Shaping a nanobody against an anti-sigma factor antagonist

A tyrosine on a helix, with arginines and a glutamate nearby, marked the binding site on the target, an anti-sigma factor antagonist from an Armatimonadota bacterium. The binder was a nanobody. All structures and binding effects were computed with a model, and none was measured.

Target sequence: MTVKLRDATGVAVIEPEGRLDARTAGALRRRLKDLIEGGRHQIVADLRRVEFVDSVGLAALVSGLKLARTHAGDLRLAALQDPVRMIFEITRLYRTFDIHEDPADAVEAFARSMAPRPHAAGVQSVARA

Starting nanobody: EVQLVESGGGLVQPGGSLRLSCVGSGRTSSIWYMGWYRQAPGQEPEFLARIFRSGFLDYADSVKGRFTISRDLAKSTVYLQMDYLKPEDTAVYYCNARDLKTQEEAWGQGTQVTVSS

Computed backbone of the complex, before any changes:
């Protein structure tokens, strides 16, 4: 698996494609580790071209998330195909990652300060009409 | 935007049952999931149940087996069936929904559930 990288306003956007499984997770894990340890702590994984993820692929994403967060950053996901999105629902990883429909939205979210997630603070939001 | 309206709350005796409804209107085609929270006075909000567009269900351990979430996709409506109610279930119950595009959640006004003799 080739993991393409581009820069969007200081945010690293990686574009894996095909399958995230035992054969490909190593390349993804190494790419994330290199980015984070090299100083890139704000990362978006654009999963538009990822058609399959198994437990080994998920572990690679979780490992990258944990590492980014220990450096005060984040690994955000975007453009999940429906089968992949269901995996995140079933594993409850939708609670763990910030998931966006479009990578541009995920990039913009880094420019804005983190907002409280409604999951934990839904009835305490400011200015409810 | 999605607007949510809860109904079905009220006063019920311990051991009784209630069914809450939450009707969504507006831009409902991009909703990823809908769910229920509750909040008693002086306490933090508590997640109860969530149903995804895919049909997958997620329950808090504290209510699993007593509460059941279900939906009618055609009406953009979710339900919370609450059985074997206890006084500690007394709270305001809120419906929420998350838009897949915006990441933000919409919230209803809440409906009071009171379990008392």
């Amino acid at each position: 698996m080739t993991v393409k990288l581009r820069d969007a306003t200081g945010v690293a956007v990686i574009e894996p494609e095909g399958r995230l499984d035992a054969r490909t997770a190593g390349a993804l894990r190494r790419r994330l580790k290199d980015l984070i340890e090299g100083g890139r702590h704000q990362i978006v994984a654009d999963l538009r071209r990822v058609e399959f993820v198994d437990s080994v692929g998920l572990a690679a994403l979780v490992s990258g998330l944990k590492l980014a967060r220990t450096h005060a950053g984040d690994l955000r996901l975007a453009a999940l195909q429906d089968p992949v999105r269901m995996i995140f629902e079933i594993t409850r990883l939708y609670r763990t990652f910030d998931i966006h429909e479009d990578p541009a939205d995920a990039v913009e979210a880094f420019a804005r300060s983190m907002a409280p997630r409604p999951h934990a603070a839904g009835v305490q939001s400011v200015a409810r009409a | 935007e999605v607007q949510l309206v809860e109904s079905g709350g009220g006063l019920v005796q311990p051991g009784g049952s209630l069914r809450l409804s939450c009707v969504g209107s507006g831009r409902t085609s991009s909703i990823w999931y809908m769910g229920w929270y509750r909040q008693a006075p002086g306490q933090e909000p508590e997640f109860l149940a969530r149903i995804f567009r895919s049909g997958f269900l997620d329950y808090a351990d504290s209510v699993k087996g007593r509460f059941t979430i279900s939906r009618d996709l055609a009406k953009s409506t979710v339900y919370l069936q609450m059985d074997y109610l206890k006084p500690e279930d007394t709270a305001v119950y809120y419906c929420n929904a998350r838009d897949l595009k915006t990441q933000e959640e919409a919230w209803g006004q809440g409906t009071q559930v009171t379990v008392s003799s």

Numbering ran sequentially along each chain, without an antibody scheme. The tyrosine was the target's Tyr94. Each step swapped nanobody residues in the template, the best design so far, and was judged against it. Below, the partners a nanobody residue touched are always the target's.

The first step swapped Phe56 to Asn in CDR2 and Gln103 to Asn in CDR3. Phe56 had packed against Glu89 and Ile90, while Gln103 had touched His100 and hydrogen-bonded to the Ile99 backbone. On a quick pass, the pair seemed to help predicted binding, and it became the template. Asn56 hydrogen-bonded to Glu89, Asn103 still touched His100, and the nanobody's Ser54 reached Met86. An amide plausibly suited the glutamate better than a ring, but neither swap could be credited alone.

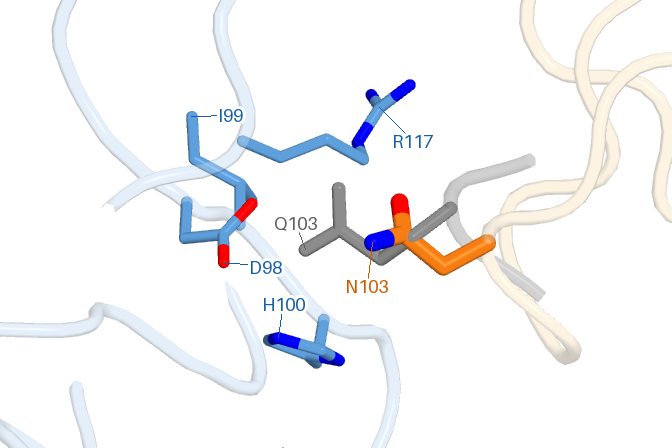
Gln103 to Asn near the target's Asp98, Ile99 and His100, with the old side chain gray, the new one orange and target residues blue. Here and below, any dashes link polar atoms that lie close in one sampled model; the text counts only contacts that most of the models share.

Next came Phe52 to Ser in CDR2, where the ring had rested against Glu89 and Tyr94. The predicted binding call was a large loss. No reliable pose emerged, probably because serine was too small to cover the tyrosine.

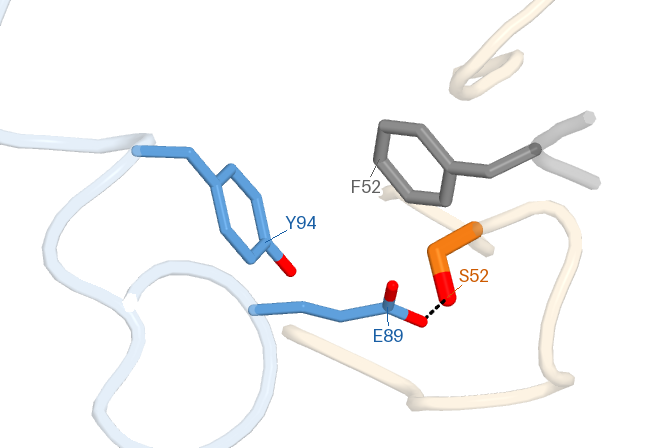
Phe52 to Ser beside the target's Glu89 and Tyr94.

Asn103 to Tyr replaced the amide lying against His100. It was flagged for a possible large drop in modelled affinity. The nanobody docked differently, with Tyr103 hydrogen-bonding to Arg85 and packing against it, Glu89 and Tyr94. The ring may not have fitted the original arrangement.

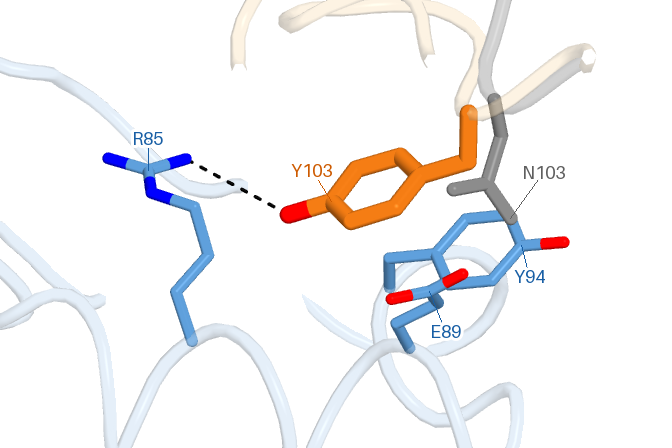
Asn103 to Tyr near the target's Arg85, Glu89 and Tyr94, with the old binder laid onto the new pose.

The following step combined Arg98 to Lys and Asn103 to Gln in CDR3. Arg98 had only grazed Tyr94 and Ile99, and Asn103 had touched His100. The pair looked neutral for predicted binding and was not kept. Lys98 found no stable partner, Gln103 stayed against His100, and minor contacts elsewhere faded. Preserving the charge and the amide may have been enough.

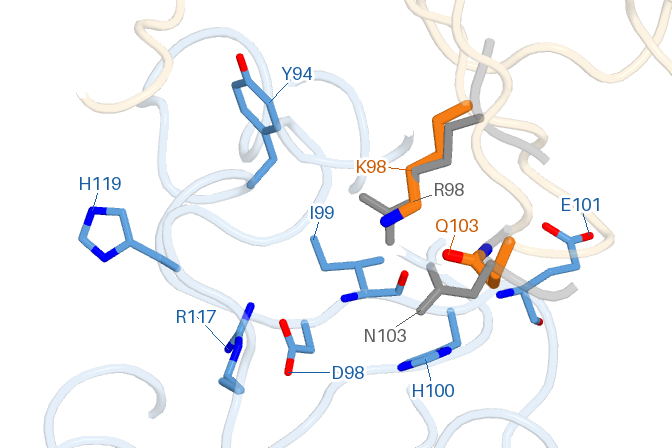
Arg98 to Lys and Asn103 to Gln near the target's Tyr94, Asp98, Ile99 and His100.

Trp32 to Ser in CDR1 came with Leu100 to His in CDR3. Trp32 had packed against Arg85, Glu89, Tyr94 and Ile99 and hydrogen-bonded to Glu89, whereas Leu100 had merely brushed Arg85 and Ile99 through Glu101. The computed call was a heavy loss. The complex could not be placed with confidence. Losing the broad indole was the likelier cause, though the pairing left that open.

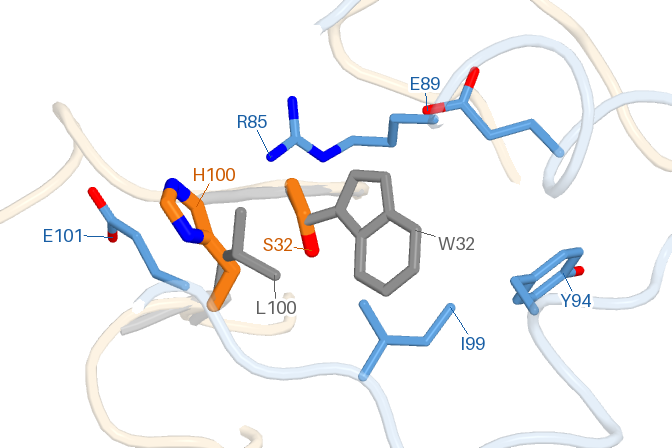
Trp32 to Ser and Leu100 to His on the earlier pose, near the target's Arg85, Glu89, Tyr94 and Ile99.

Tyr59 to Glu changed a CDR2 residue whose backbone had hydrogen-bonded to Arg92. The flag was a predicted affinity gain, and this design became the template. Glu59 hardly reached Arg92, and some framework contacts with the target's tail disappeared, so the contacts did not explain the result. Longer-range attraction to the target's arginines was one possibility.

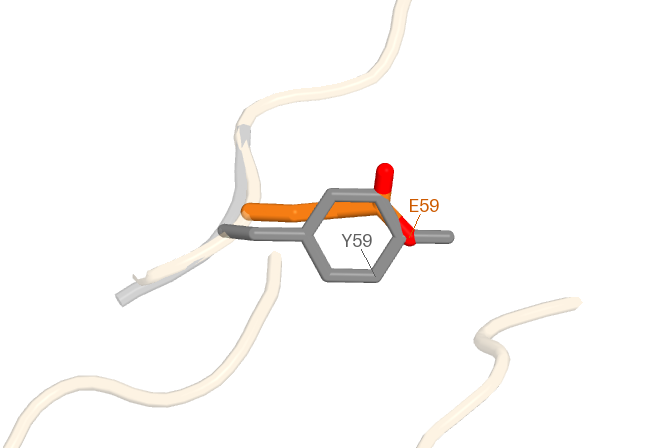
Tyr59 to Glu, with no target residue close enough to be drawn.

Leu100 to Pro altered a residue that, in the new template, packed against Ile99 and paired backbone to backbone with Glu101. At first look it badly hurt predicted binding. Proline kept the backbone bond and touched Glu101, but left Ile99. Lost hydrophobic packing or a stiffened loop could have been responsible.

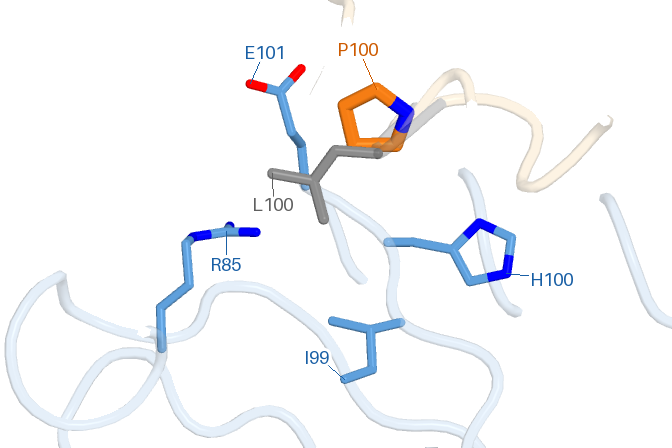
Leu100 to Pro near the target's Ile99, His100 and Glu101.

Arg50 to Asp in CDR2 was paired with Lys101 to Tyr in CDR3. Arg50 had packed against and hydrogen-bonded to Tyr94, close to the like-charged Arg95. Lys101 had made a salt bridge with Asp105 and a backbone bond to His100. The call was a large predicted loss. No dependable pose remained. Tyrosine could not form the salt bridge, but the blame could not be divided between the swaps.

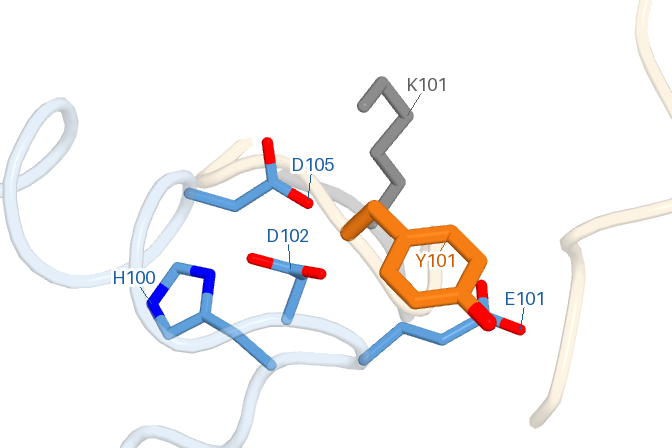
Lys101 to Tyr on the earlier pose, near the target's His100, Glu101 and Asp105.

Arg98 to Asn replaced a side chain that by now hydrogen-bonded to the backbone of Tyr94 and Phe97. The model flagged a possible steep fall in affinity. The pose became uncertain. Since lysine had been tolerated in an earlier pair, length and positive charge probably mattered more than arginine itself.

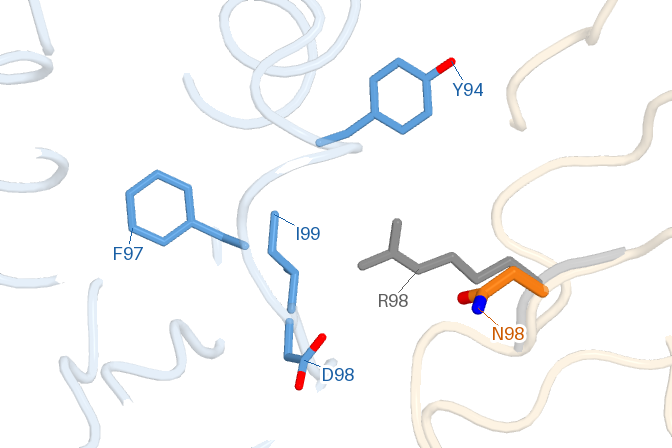
Arg98 to Asn on the earlier pose, near the target's Tyr94 and Phe97.

Ser54 to Pro changed a CDR2 residue that had touched Met86 and hydrogen-bonded to Glu89. It appeared very harmful to predicted binding. The model found no convincing pose, perhaps because proline, rigid and lacking a backbone NH, distorted the loop.

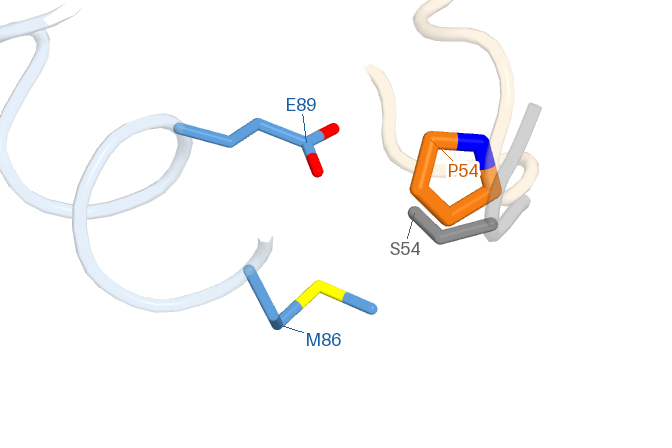
Ser54 to Pro beside the target's Met86 and Glu89.

Leu100 to Ser and Lys101 to Met together replaced the side chains meeting Ile99 and Asp105. The computed binding call was a loss. The pose shifted, Ser100 only skimmed Glu101, and Met101 packed against it without a salt bridge. The nanobody's Trp32 and Arg98 also lost contacts, suggesting that this stretch of CDR3 helped position the rest.

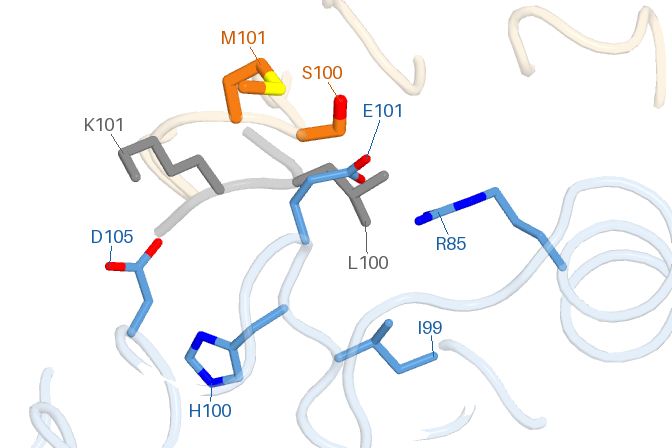
Leu100 to Ser and Lys101 to Met near the target's Ile99, Glu101 and Asp105.

Asn56 to Trp came with Asn103 to Met. Asn56 had hydrogen-bonded to Glu89, and Asn103, in this template, had bonded to Asp98 and the Ile99 backbone while touching His100. The pair drew a flag for much weaker predicted affinity. No trustworthy pose was found. Both polar sites had received greasier side chains, and either might have been the problem.

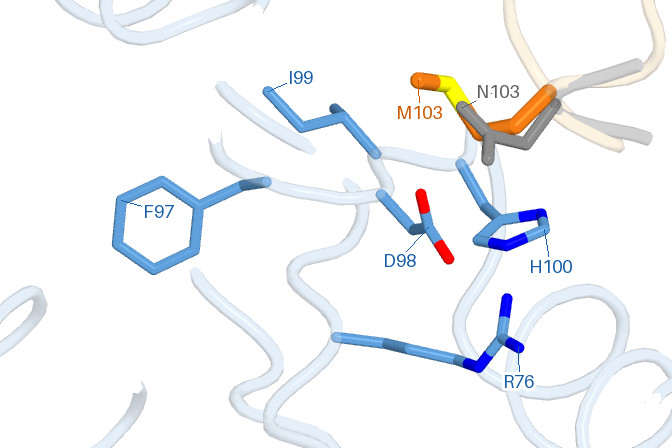
Asn103 to Met on the earlier pose, near the target's Asp98, Ile99 and His100.

Ser54 to Ala removed the hydroxyl from the residue facing Met86 and Glu89. A quick pass predicted about the same binding, and the template stood. Alanine made only faint contact with either. The hydrogen bond thus seemed dispensable, which pointed to backbone shape as proline's difficulty.

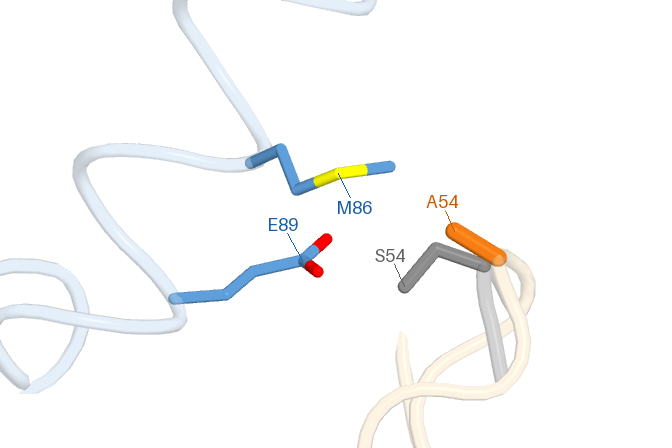
Ser54 to Ala beside the target's Met86 and Glu89.

Asp58 to Leu in CDR2 was joined by Lys101 to Arg. Asp58 had formed salt bridges with Arg92 and Arg95 and a hydrogen bond to Tyr94, and Lys101 had paired with Asp105. The call was a predicted loss. Leu58 only packed against Tyr94, and Arg101 retained just the backbone bond to His100. Lost charge pairing at either site could have accounted for it.

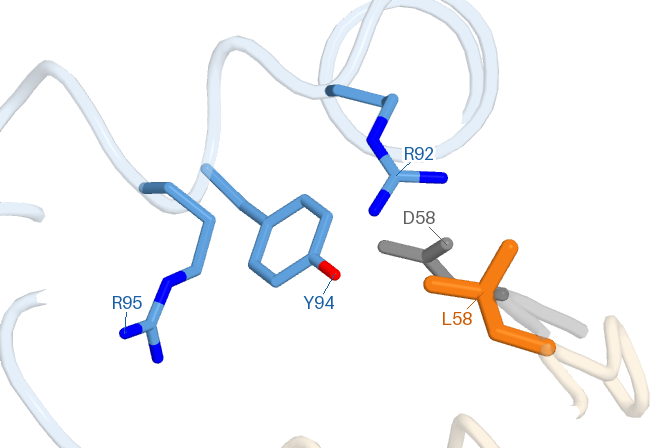
Asp58 to Leu near the target's Arg92, Tyr94 and Arg95.

Trp32 to His put a smaller ring amid Arg85, Glu89, Tyr94 and Ile99. It was flagged as a major loss of modelled affinity. The nanobody had no secure placement. Histidine can also donate a hydrogen bond, so tryptophan's large hydrophobic face was probably what counted.

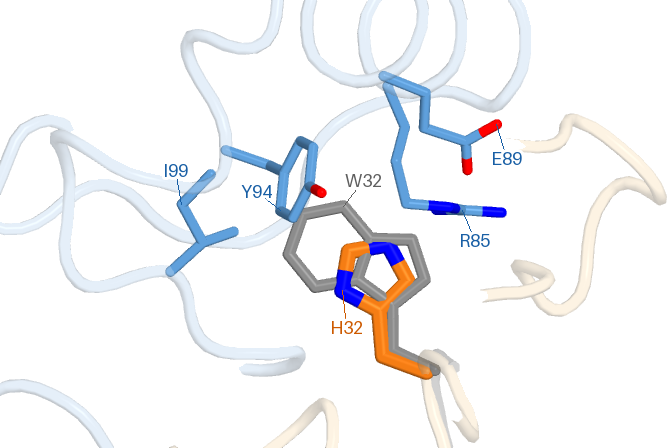
Trp32 to His on the earlier pose, near the target's Arg85, Glu89, Tyr94 and Ile99.

Arg50 to Asn removed the positive charge that lay against Tyr94 and near Arg95. It seemed neutral for predicted binding and was not adopted. Asn50 still hydrogen-bonded to Tyr94. In a shifted pose, the nanobody's Phe47 reached Arg95 while its Arg98 lost its bonds to the target backbone. Relief of repulsion may have offset those losses.

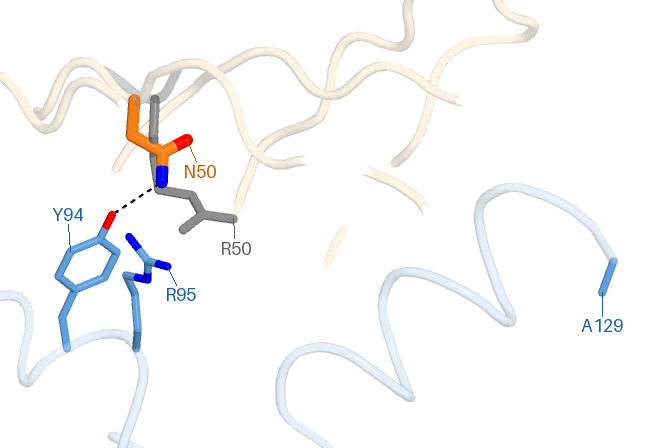
Arg50 to Asn near the target's Tyr94 and Arg95.

Asn103 to Glu placed an acid where the amide had met Asp98, Ile99 and His100. The computed call was a severe loss. No pose was well supported. The similarly sized glutamine had been tolerated, so repulsion from the target's Asp98 and loss of a hydrogen-bond donor were likely reasons.

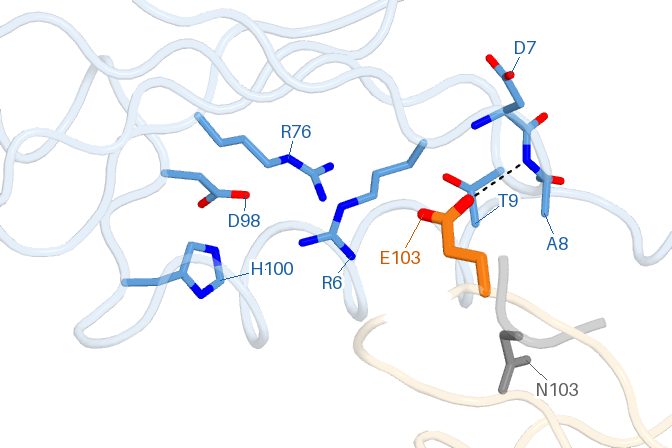
Asn103 to Glu near the target's Arg76, Asp98 and His100.

Ser54 to Asp and Arg98 to Glu replaced the residues bonded to Glu89 and to the backbone of Tyr94 and Phe97, respectively. The flag was a large predicted affinity loss. The model settled on no pose. One acid would have faced a glutamate and the other backbone carbonyls, so either could have been repelled.

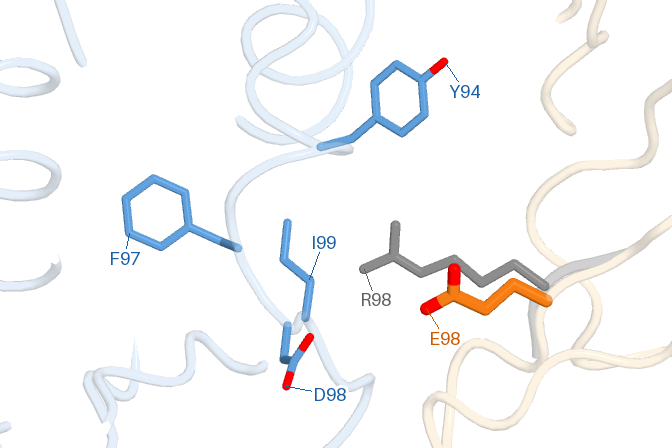
Arg98 to Glu on the earlier pose, near the target's Tyr94, Phe97 and Asp98.

The best design carried Phe56 to Asn, Tyr59 to Glu and Gln103 to Asn. Its predicted binding was far better than the start's, although confidence in the modelled interface was only moderate.

Final nanobody: EVQLVESGGGLVQPGGSLRLSCVGSGRTSSIWYMGWYRQAPGQEPEFLARIFRSGNLDEADSVKGRFTISRDLAKSTVYLQMDYLKPEDTAVYYCNARDLKTNEEAWGQGTQVTVSS

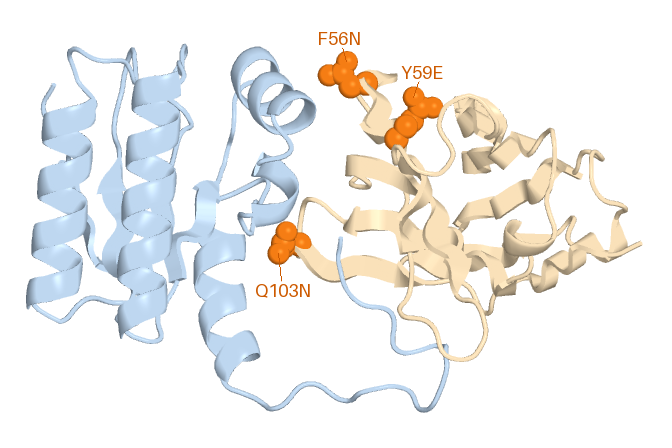
The final complex, with the target pale blue, the nanobody pale orange and side chains differing from the start as orange spheres.

The predictions favored large aromatics, the nanobody's Trp32 and Phe52, against the target's Glu89 and Tyr94. In CDR3 they favored a long cation at 98, leucine at 100 against the target's Ile99, and a neutral amide at 103 beside its Asp98 and His100. Nanobody position 54 accepted serine or alanine, 50 accepted arginine or asparagine, and 59 did better with glutamate than tyrosine. Support for Asn56, for Asp58 facing the target's Arg92 and Arg95, and for Lys101 facing its Asp105 came only from paired swaps. The predictions argued against shrinking the aromatics, proline at 54 or 100, a short neutral residue at 98, and an acid or bulky ring at 103.